# Designing a minibinder for ribosomal protein uL5

The target is large ribosomal subunit protein uL5 from Prosthecochloris aestuarii.

Target sequence: MTKKDEKGSNLDIPVSRLAESYKEKVVPALMERFQYKNIMMVPKLTKISINIGVGEAASEPKLLETAMQELAQITGQKPQIRKARKAISNFKLREGQPIGCRVTLRKKYMYEFLDRFVTLAVPRIRDFRGLSNTSFDGRGNYTLGIREQIIFPEIDIDKVPRIQGMDISFVTTARTDEEAFALLSELGMPFKKKNN

Starting binder: DEEKLEKIIFKAFFYINTGQFGGPEDDEDYREILAMILKAYVNQLKEMDSPKAKELAEILEEFVERLRNIDDDDEKEIEKLYDEYLEKIAELAQ

A model of the two together, with the target as the first chain:
């Protein structure tokens, strides 16, 4: 079995490629850059959380159903419905009203999504000039807003009733934003250069 | 961009209004995810040249700090926190 021979291996799951790259490429690179004392100190990506809020769901419940179907297509998992806690007249919301959905991706599904996201979806972002490097939370986690779900190849643009955004959060074990930035960069996330 | 600010106001209100307390492990993860999302919006708001955007950024940044430091076992205090900030955002949205 050579390093280039993928016959008889996990060829049916693209996410195993990034999981192997993390162990064989990313971990050594981070250990050299940050001089970690042992491999257990190296930060890792623990999960990806995707959240969709549908403001118009109060008056058009079908929009949430569509968003859930699209998110299920993108992730391969059934989303969890999120409901309003309080009725607020300013936003025409009623208590218990379904107005959003989310999914959490771990392990193989996480790496499979990340691979497709970086390789196929990100290049389709309109006027893409690099991912923002200011959306770290100060604790080594990163959140990215997507304005158009149609960047995902799983979505058939001809069947999209409207453009729907989402928030994608990358949860890591990094202790600092610098470590998280390096981790996500080595995993393939194309961050832009620092602003002036 | 007034339209962008209005969307962020609604999103912040939406995420806080769909927040949950206690329960399954995923609900605890949601509070941290909520904090991460709102912090990203704070960063966007700080880049805007608008007094209203800066005020919302301060409100959300304070909310995130309090949410991350609140006792996970005190459901009434968590509910008060969410209600307090929903009210602040609703007043700002006028």
């Amino acid at each position: 079995m050579t390093k280039k021979d993928e016959k008889g291996s996990n060829l049916d799951i693209p996410v195993s490629r990034l999981a192997e790259s993390y162990k064989e490429k990313v971990v050594p690179a981070l250990m050299e850059r940050f001089q970690y004392k042992n491999i257990m100190m190296v930060p890792k990506l623990t999960k990806i959380s995707i959240n969709i809020g549908v403001g118009e769901a109060a008056s058009e419940p079908k929009l949430l159903e569509t968003a859930m179907q699209e998110l299920a297509q993108i992730t391969g998992q059934k989303p969890q419905i999120r409901k309003a806690r309080k009725a607020i007249s300013n936003f025409k919301l009623r208590e218990g009203q379904p107005i959003g959905c989310r999914v959490t991706l771990r392990k193989k599904y996480m790496y499979e999504f990340l691979d497709r996201f970086v390789t196929l979806a990100v290049p389709r972002i309109r006027d893409f000039r690099g991912l923002s490097n200011t959306s770290f939370d100060g604790r080594g986690n990163y959140t990215l807003g997507i304005r158009e779900q149609i960047i995902f190849p799983e979505i058939d643009i001809d069947k999209v009733p409207r453009i729907q955004g989402m928030d994608i959060s990358f949860v890591t074990t990094a202790r600092t934003d610098e470590e998280a930035f390096a981790l996500l960069s080595e995993l393939g996330m194309p961050f832009k250069k620092k602003n002036n | 961009d007034e339209e962008k600010l209005e969307k962020i106001i609604f999103k912040a209100f939406f995420y806080i209004n769909t927040g949950q307390f206690g329960g399954p492990e995923d609900d605890e993860d949601y509070r941290e995810i909520l904090a991460m999302i709102l912090k990203a919006y704070v960063n966007q708001l700080k880049e805007m040249d608008s007094p209203k955007a800066k005020e919302l950024a301060e409100i959300l940044e304070e909310f995130v700090e309090r949410l991350r430091n609140i006792d996970d076992d005190d459901e009434k205090e968590i509910e008060k926190l969410y209600d307090e900030y929903l009210e602040k955002i609703a007043e700002l949205a006028q």

Every structure and binding outcome described here comes from computation rather than experiment.

## Helix 2 and the loop before it

If the binder carries F21Y and E32K, does its predicted binding get stronger?

No, it stays about the same, and the starting design remains the running best. Binder F21, in the loop, rests against target R85, which tyrosine only grazes. On helix 2, lysine removes a negative charge near target D137 but finds little to hold.

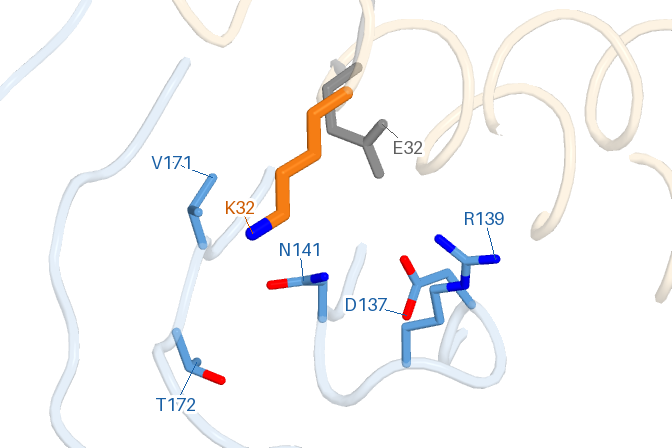
Binder E32K, with the old side chain gray, the new one orange, and target D137, R139, N141, V171 and T172 blue. Dashes in these pictures mark polar contacts in a single prediction; a bond that most other predictions lack is treated as absent in the text.

Is the I33N variant predicted to bind better or worse than the running best?

Worse; modelled binding drops. Binder I33 lies against S49 on a target strand, whereas asparagine hydrogen-bonds to target K47. Binder D29 also loses its salt bridge to K47, suggesting that the new polar contact is a poor trade.

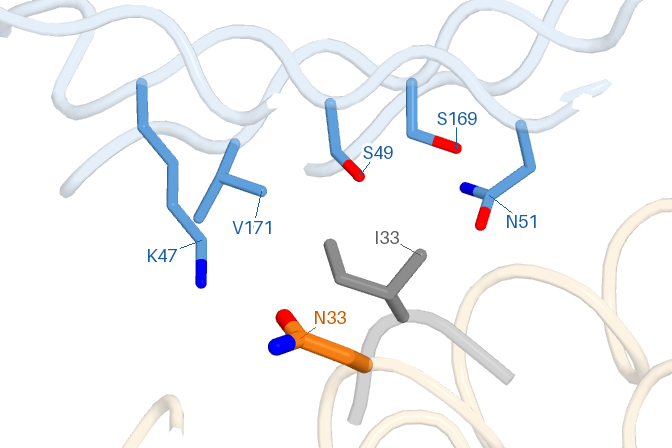
Binder I33N near target K47, S49 and N51.

Is Y30Q expected to make a poorer binder than the running best?

Yes, a poorer one. The binder's Y30 ring lies against target R82 and R102, while glutamine merely brushes target K47, and the binder shifts position. The broad ring probably helps seat helix 2 against the arginines.

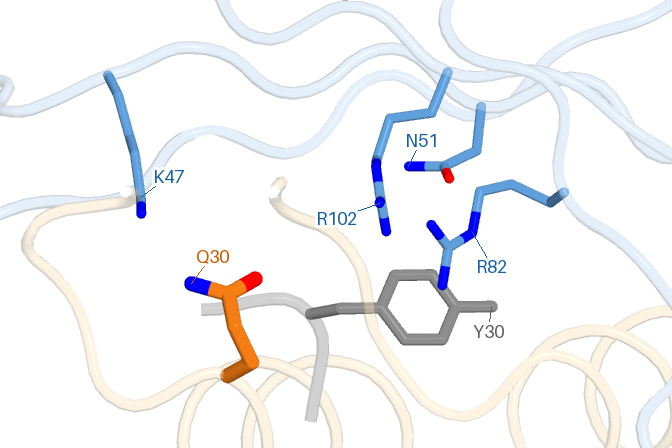
Binder Y30Q with target K47, R82 and R102.

## Helix 1 and its neighbors

Are F13Y and D29E likely to make the binder stickier toward the target?

No, it is predicted to be far less sticky. Binder F13 touches target I88, F91 and L93, and tyrosine loses L93. Binder E29 keeps the salt bridges to target K47 and R106, but the binder moves. This round alone cannot apportion the loss.

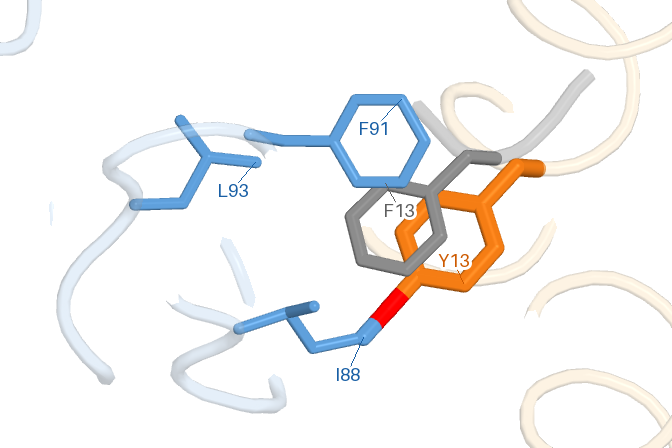
Binder F13Y beside target I88, F91 and L93.

How does the Q20R variant's modelled binding compare with the running best?

It is slightly weaker. Binder Q20, in the loop, only skims target R82. Arginine brings a positive charge close to target R85, so repulsion is a plausible cause.

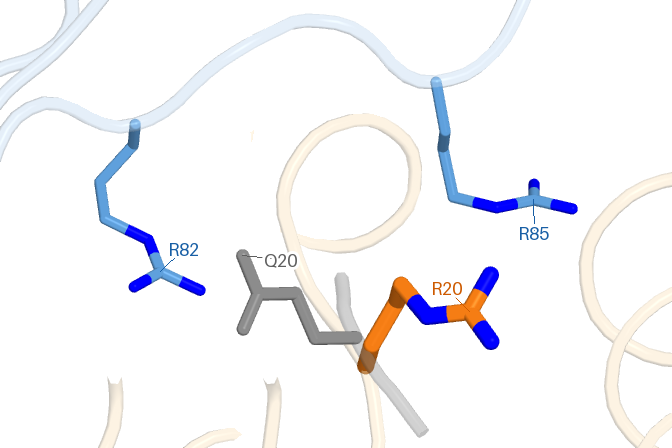
Binder Q20R with target R82 and R85.

Would Y15T with N17Q be a step backward in predicted binding?

No, more like standing still. Threonine gives up binder Y15's packing against target N51 and D167, and its hydrogen bond to D167. Glutamine keeps binder N17's side-chain hydrogen bonds to the backbone of target R85 and K86, though the backbone-to-backbone bond goes. Binder F14 gains contact with target F91 and L93, which may compensate.

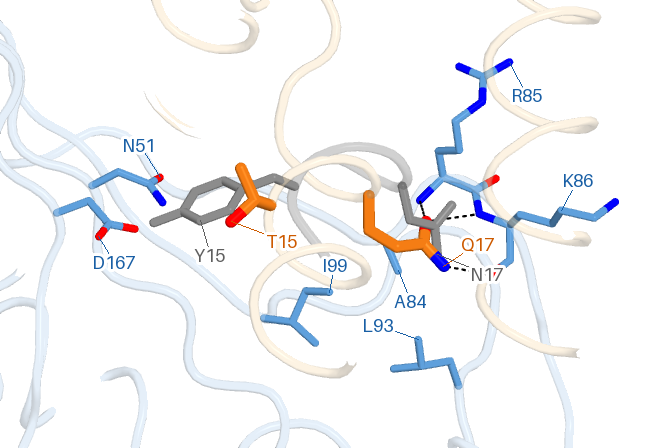
Binder Y15T and N17Q with target N51, R85, K86 and D167.

If the binder carries I9L, is its binding expected to strengthen?

Yes, slightly, and this variant becomes the running best. Binder I9, on helix 1, hardly reaches target F91, and leucine makes no lasting target contact. The contacts do not explain the gain.

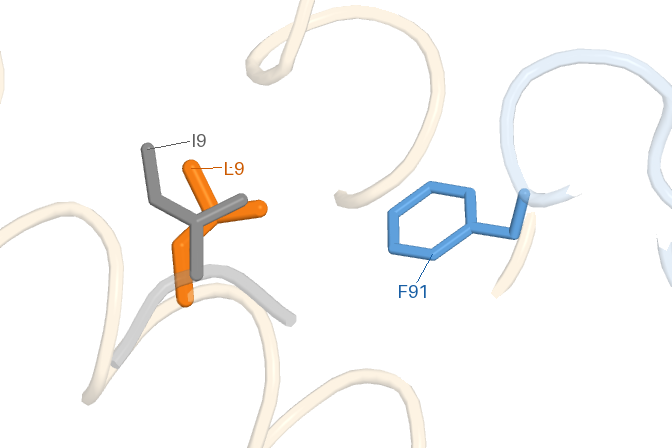
Binder I9L near target F91.

Does the N17Y variant bind better or worse than the running best in the model?

Worse; predicted binding falls. Tyrosine adds packing against target residues including I88, L93 and I99, but loses binder N17's side-chain hydrogen bond to the backbone of target R85. Well-placed hydrogen bonds appear to matter more here than added surface.

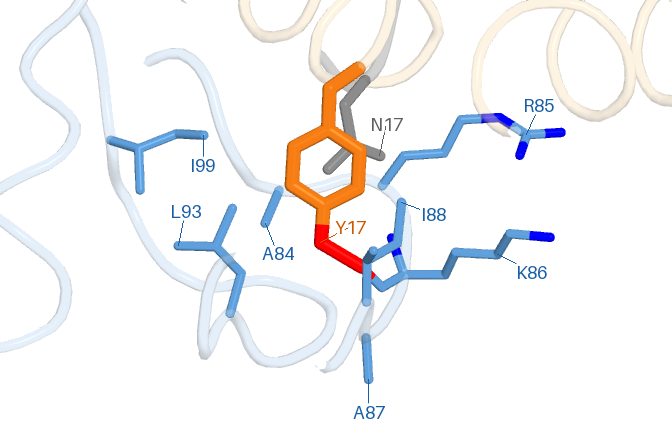
Binder N17Y among target R85, K86, I88, L93 and I99.

## Helices 2, 3 and 4

Is the variant with R68K and D83E a poorer predicted binder than the running best?

Yes, it is poorer. On helix 3, binder R68 forms a salt bridge with target D137, while lysine holds no steady contact. On helix 4, binder D83 pairs with target R85 and K86, and glutamate keeps only K86. Both replacements preserve charge, so geometry may matter, though neither is tested alone.

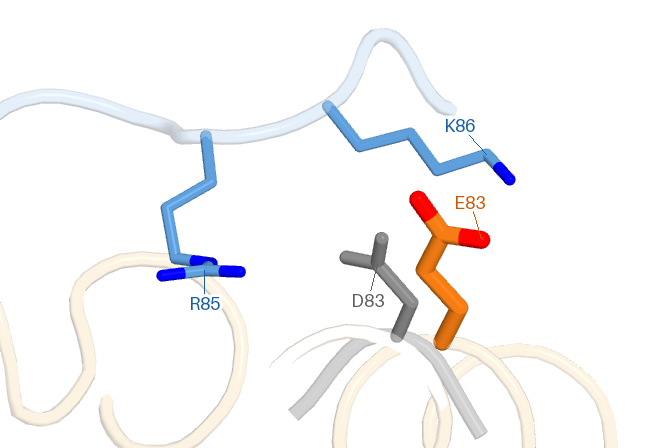
Binder D83E with target R85 and K86.

Is I33L likely to make the binder stickier?

No, the prediction is less sticky. Leucine touches target S49 just as isoleucine does, but binder F10 loses target F91 and binder F21 loses target K83 and A84. Since asparagine also fares worse, isoleucine's particular shape may help position helix 2.

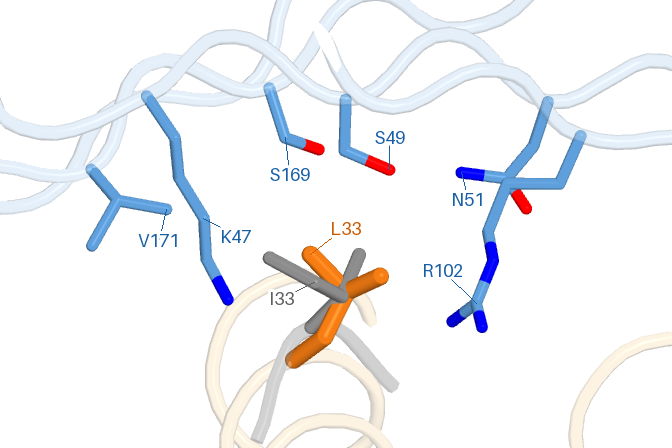
Binder I33L near target S49, S169 and V171.

How is the K39M variant expected to bind compared with the running best?

More weakly. Either side chain lies against target D137, but methionine has no positive charge. Lysine may offer a general attraction to that acidic residue, even without a modelled salt bridge.

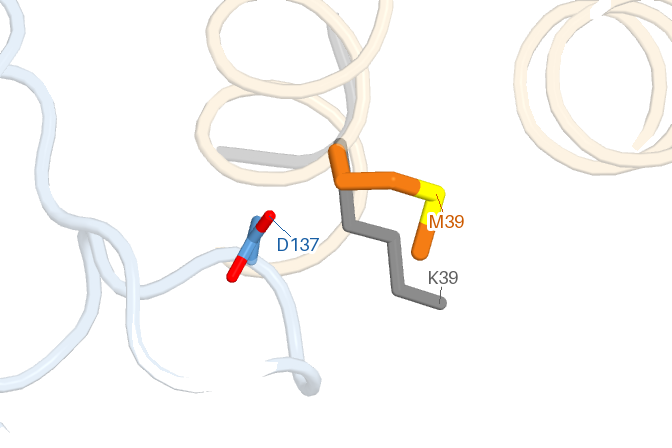
Binder K39M beside target D137.

Would L9I with D83F be a step backward for this binder?

Yes, predicted binding worsens. L9I undoes the earlier slight gain, with neither residue steadily touching the target. Binder F83 rests against target K86 but cannot form aspartate's salt bridges to R85 and K86, which plausibly adds to the loss.

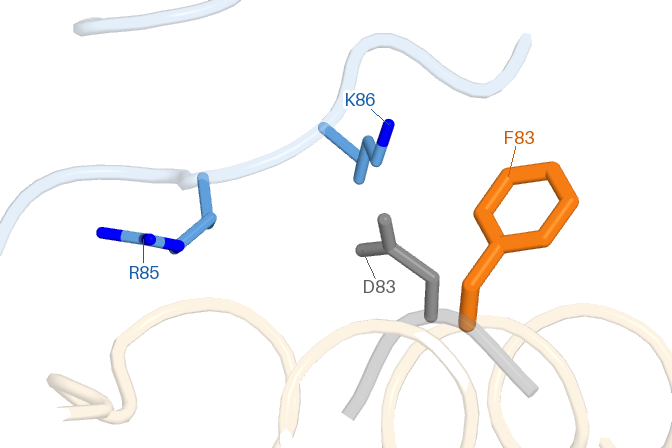
Binder D83F with target R85 and K86.

If the binder carries D29E alone, does its computed binding get stronger?

No, it weakens greatly. Binder D29 forms salt bridges with target K47 and R102, while the longer glutamate pairs with K47 and R106. Binder Y15 also loses its contact with target N51, as it does when D29E accompanies F13Y. The extra length may disturb the wider interface, and could account for that earlier drop too.

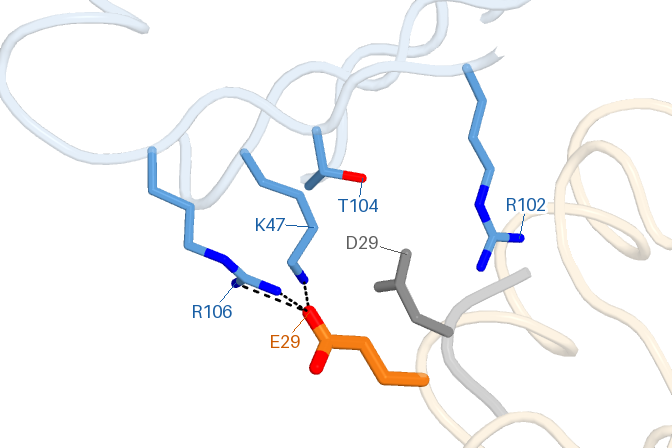
Binder D29E among target K47, R102 and R106.

## Helices 1 and 2 and their connecting loop

Is the variant with N17L and I37H predicted to bind better or worse than the running best?

Far worse. Binder L17 keeps the backbone-to-backbone bond with target R85, but its nonpolar side chain cannot make asparagine's hydrogen bonds. Binder H37 retains isoleucine's contact with target T143 and adds a hydrogen bond to target S169. The loss at position 17 echoes N17Y, although either replacement could be responsible.

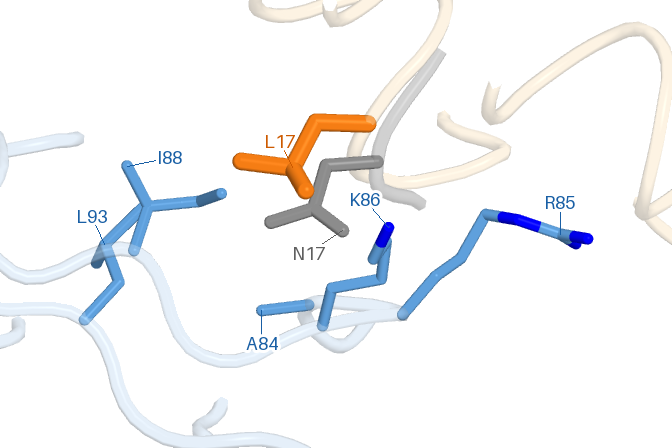
Binder N17L near target R85, K86 and I88.

Are F21Y and Y30Q together expected to give a poorer binder than the running best?

Yes, a poorer binder. Binder F21 touches target K83, A84 and R85, and tyrosine keeps only R85. Binder Q30 hydrogen-bonds to target R102 but lacks Y30's contact with target R82. Y30Q alone also lowers predicted binding, making it the likelier cause.

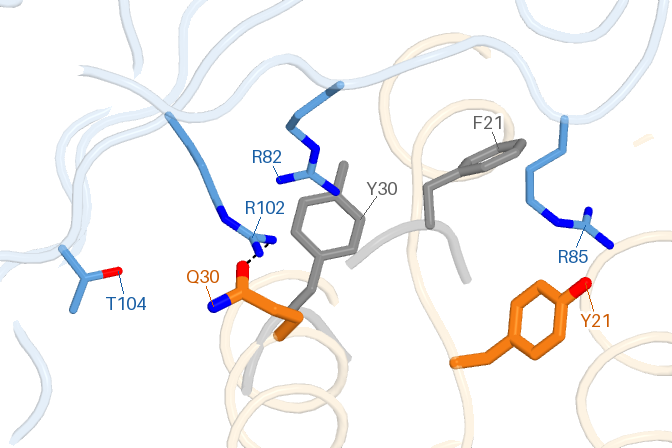
Binder F21Y and Y30Q with target R82, R85 and R102, the old binder overlaid on the new pose.

Are K11L and F21Y likely to make the binder stickier?

Yes, it is predicted to be stickier, and both replacements join the running best. Binder position 11 trades a salt bridge with target D167 for packing against target G53, while binder Y21 loses phenylalanine's steady contacts. Binder Y41 now packs against D167. Leucine may suit the backbone that glycine leaves exposed, but no round tests K11L alone.

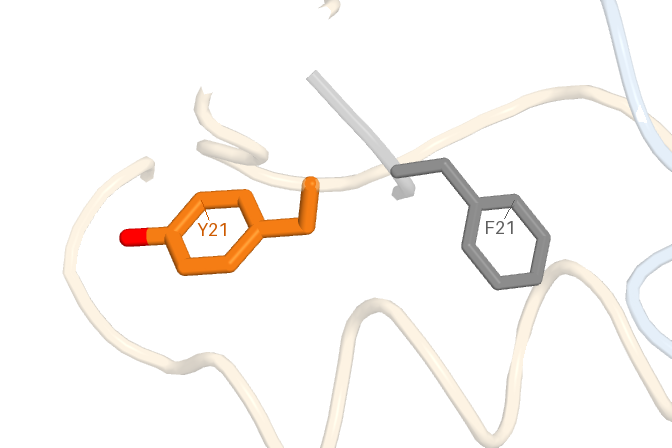
Binder F21Y, the old binder overlaid on the new pose, with no target residue near enough to draw.

How does the F10Q variant's predicted binding compare with the running best?

It is tighter, and F10Q is carried forward. Binder F10 lies against target F91, which glutamine scarcely reaches. Elsewhere, binder I37 gains contact with target T143. The local contacts offer no clear reason for the improvement.

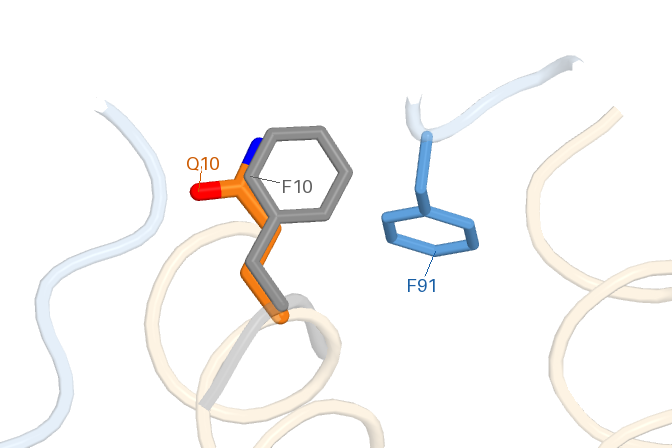
Binder F10Q beside target F91.

Would F14Y with A40K be a step backward?

No, predicted binding holds about level, and the running best is kept. Binder Y14 touches target G55, F91, L93 and I99, as phenylalanine does. Binder K40 keeps alanine's contact with target T143 and adds a salt bridge to target D167. Binder D26 and D29 lose theirs to target R102, perhaps offsetting it.

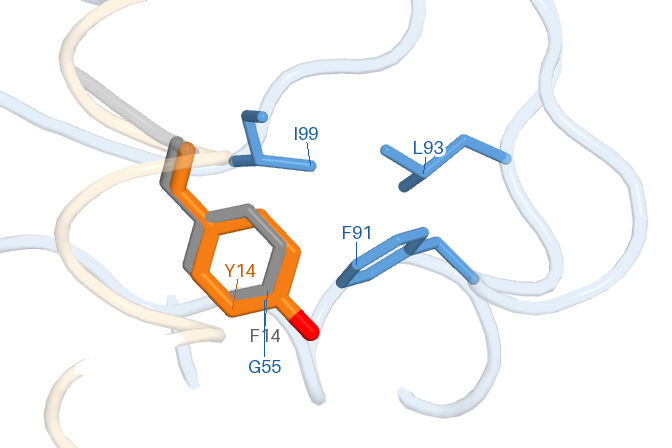
Binder F14Y among target G55, F91, L93 and I99.

## The whole interface

The best design overall carries I9L, F10Q, K11L and F21Y. It is predicted to bind far better than the starting design, with a confidently modelled interface.

Final binder: DEEKLEKILQLAFFYINTGQYGGPEDDEDYREILAMILKAYVNQLKEMDSPKAKELAEILEEFVERLRNIDDDDEKEIEKLYDEYLEKIAELAQ

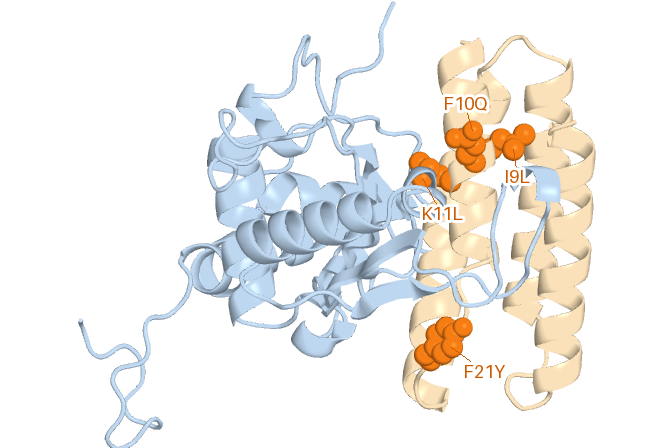
The final complex, with the target pale blue, the binder pale orange, and side chains that differ from the start as orange spheres.

On binder helix 1, the predictions favor aromatic residues at 13 and 14 against the nonpolar patch of target I88, F91, L93 and I99. Position 17 suits an amide that hydrogen-bonds to the backbone of target R85 and K86. Glutamine is favored over phenylalanine at binder position 10, leucine slightly at 9, and leucine at 11 in combination with Y21.

On binder helix 2, they favor the short acid D29 by target K47 and R102, the Y30 ring against target R82 and R102, I33 against target S49, and positive K39 near target D137. Binder R68 and D83 supply salt bridges that look worth keeping, though that evidence comes from paired replacements.

The predictions argue against a bulky ring at binder position 17, and less clearly leucine there, and mildly against arginine at 20 beside target R85. They also caution against assuming that similar side chains are interchangeable: I33L lowers predicted binding, and D29E lowers it greatly.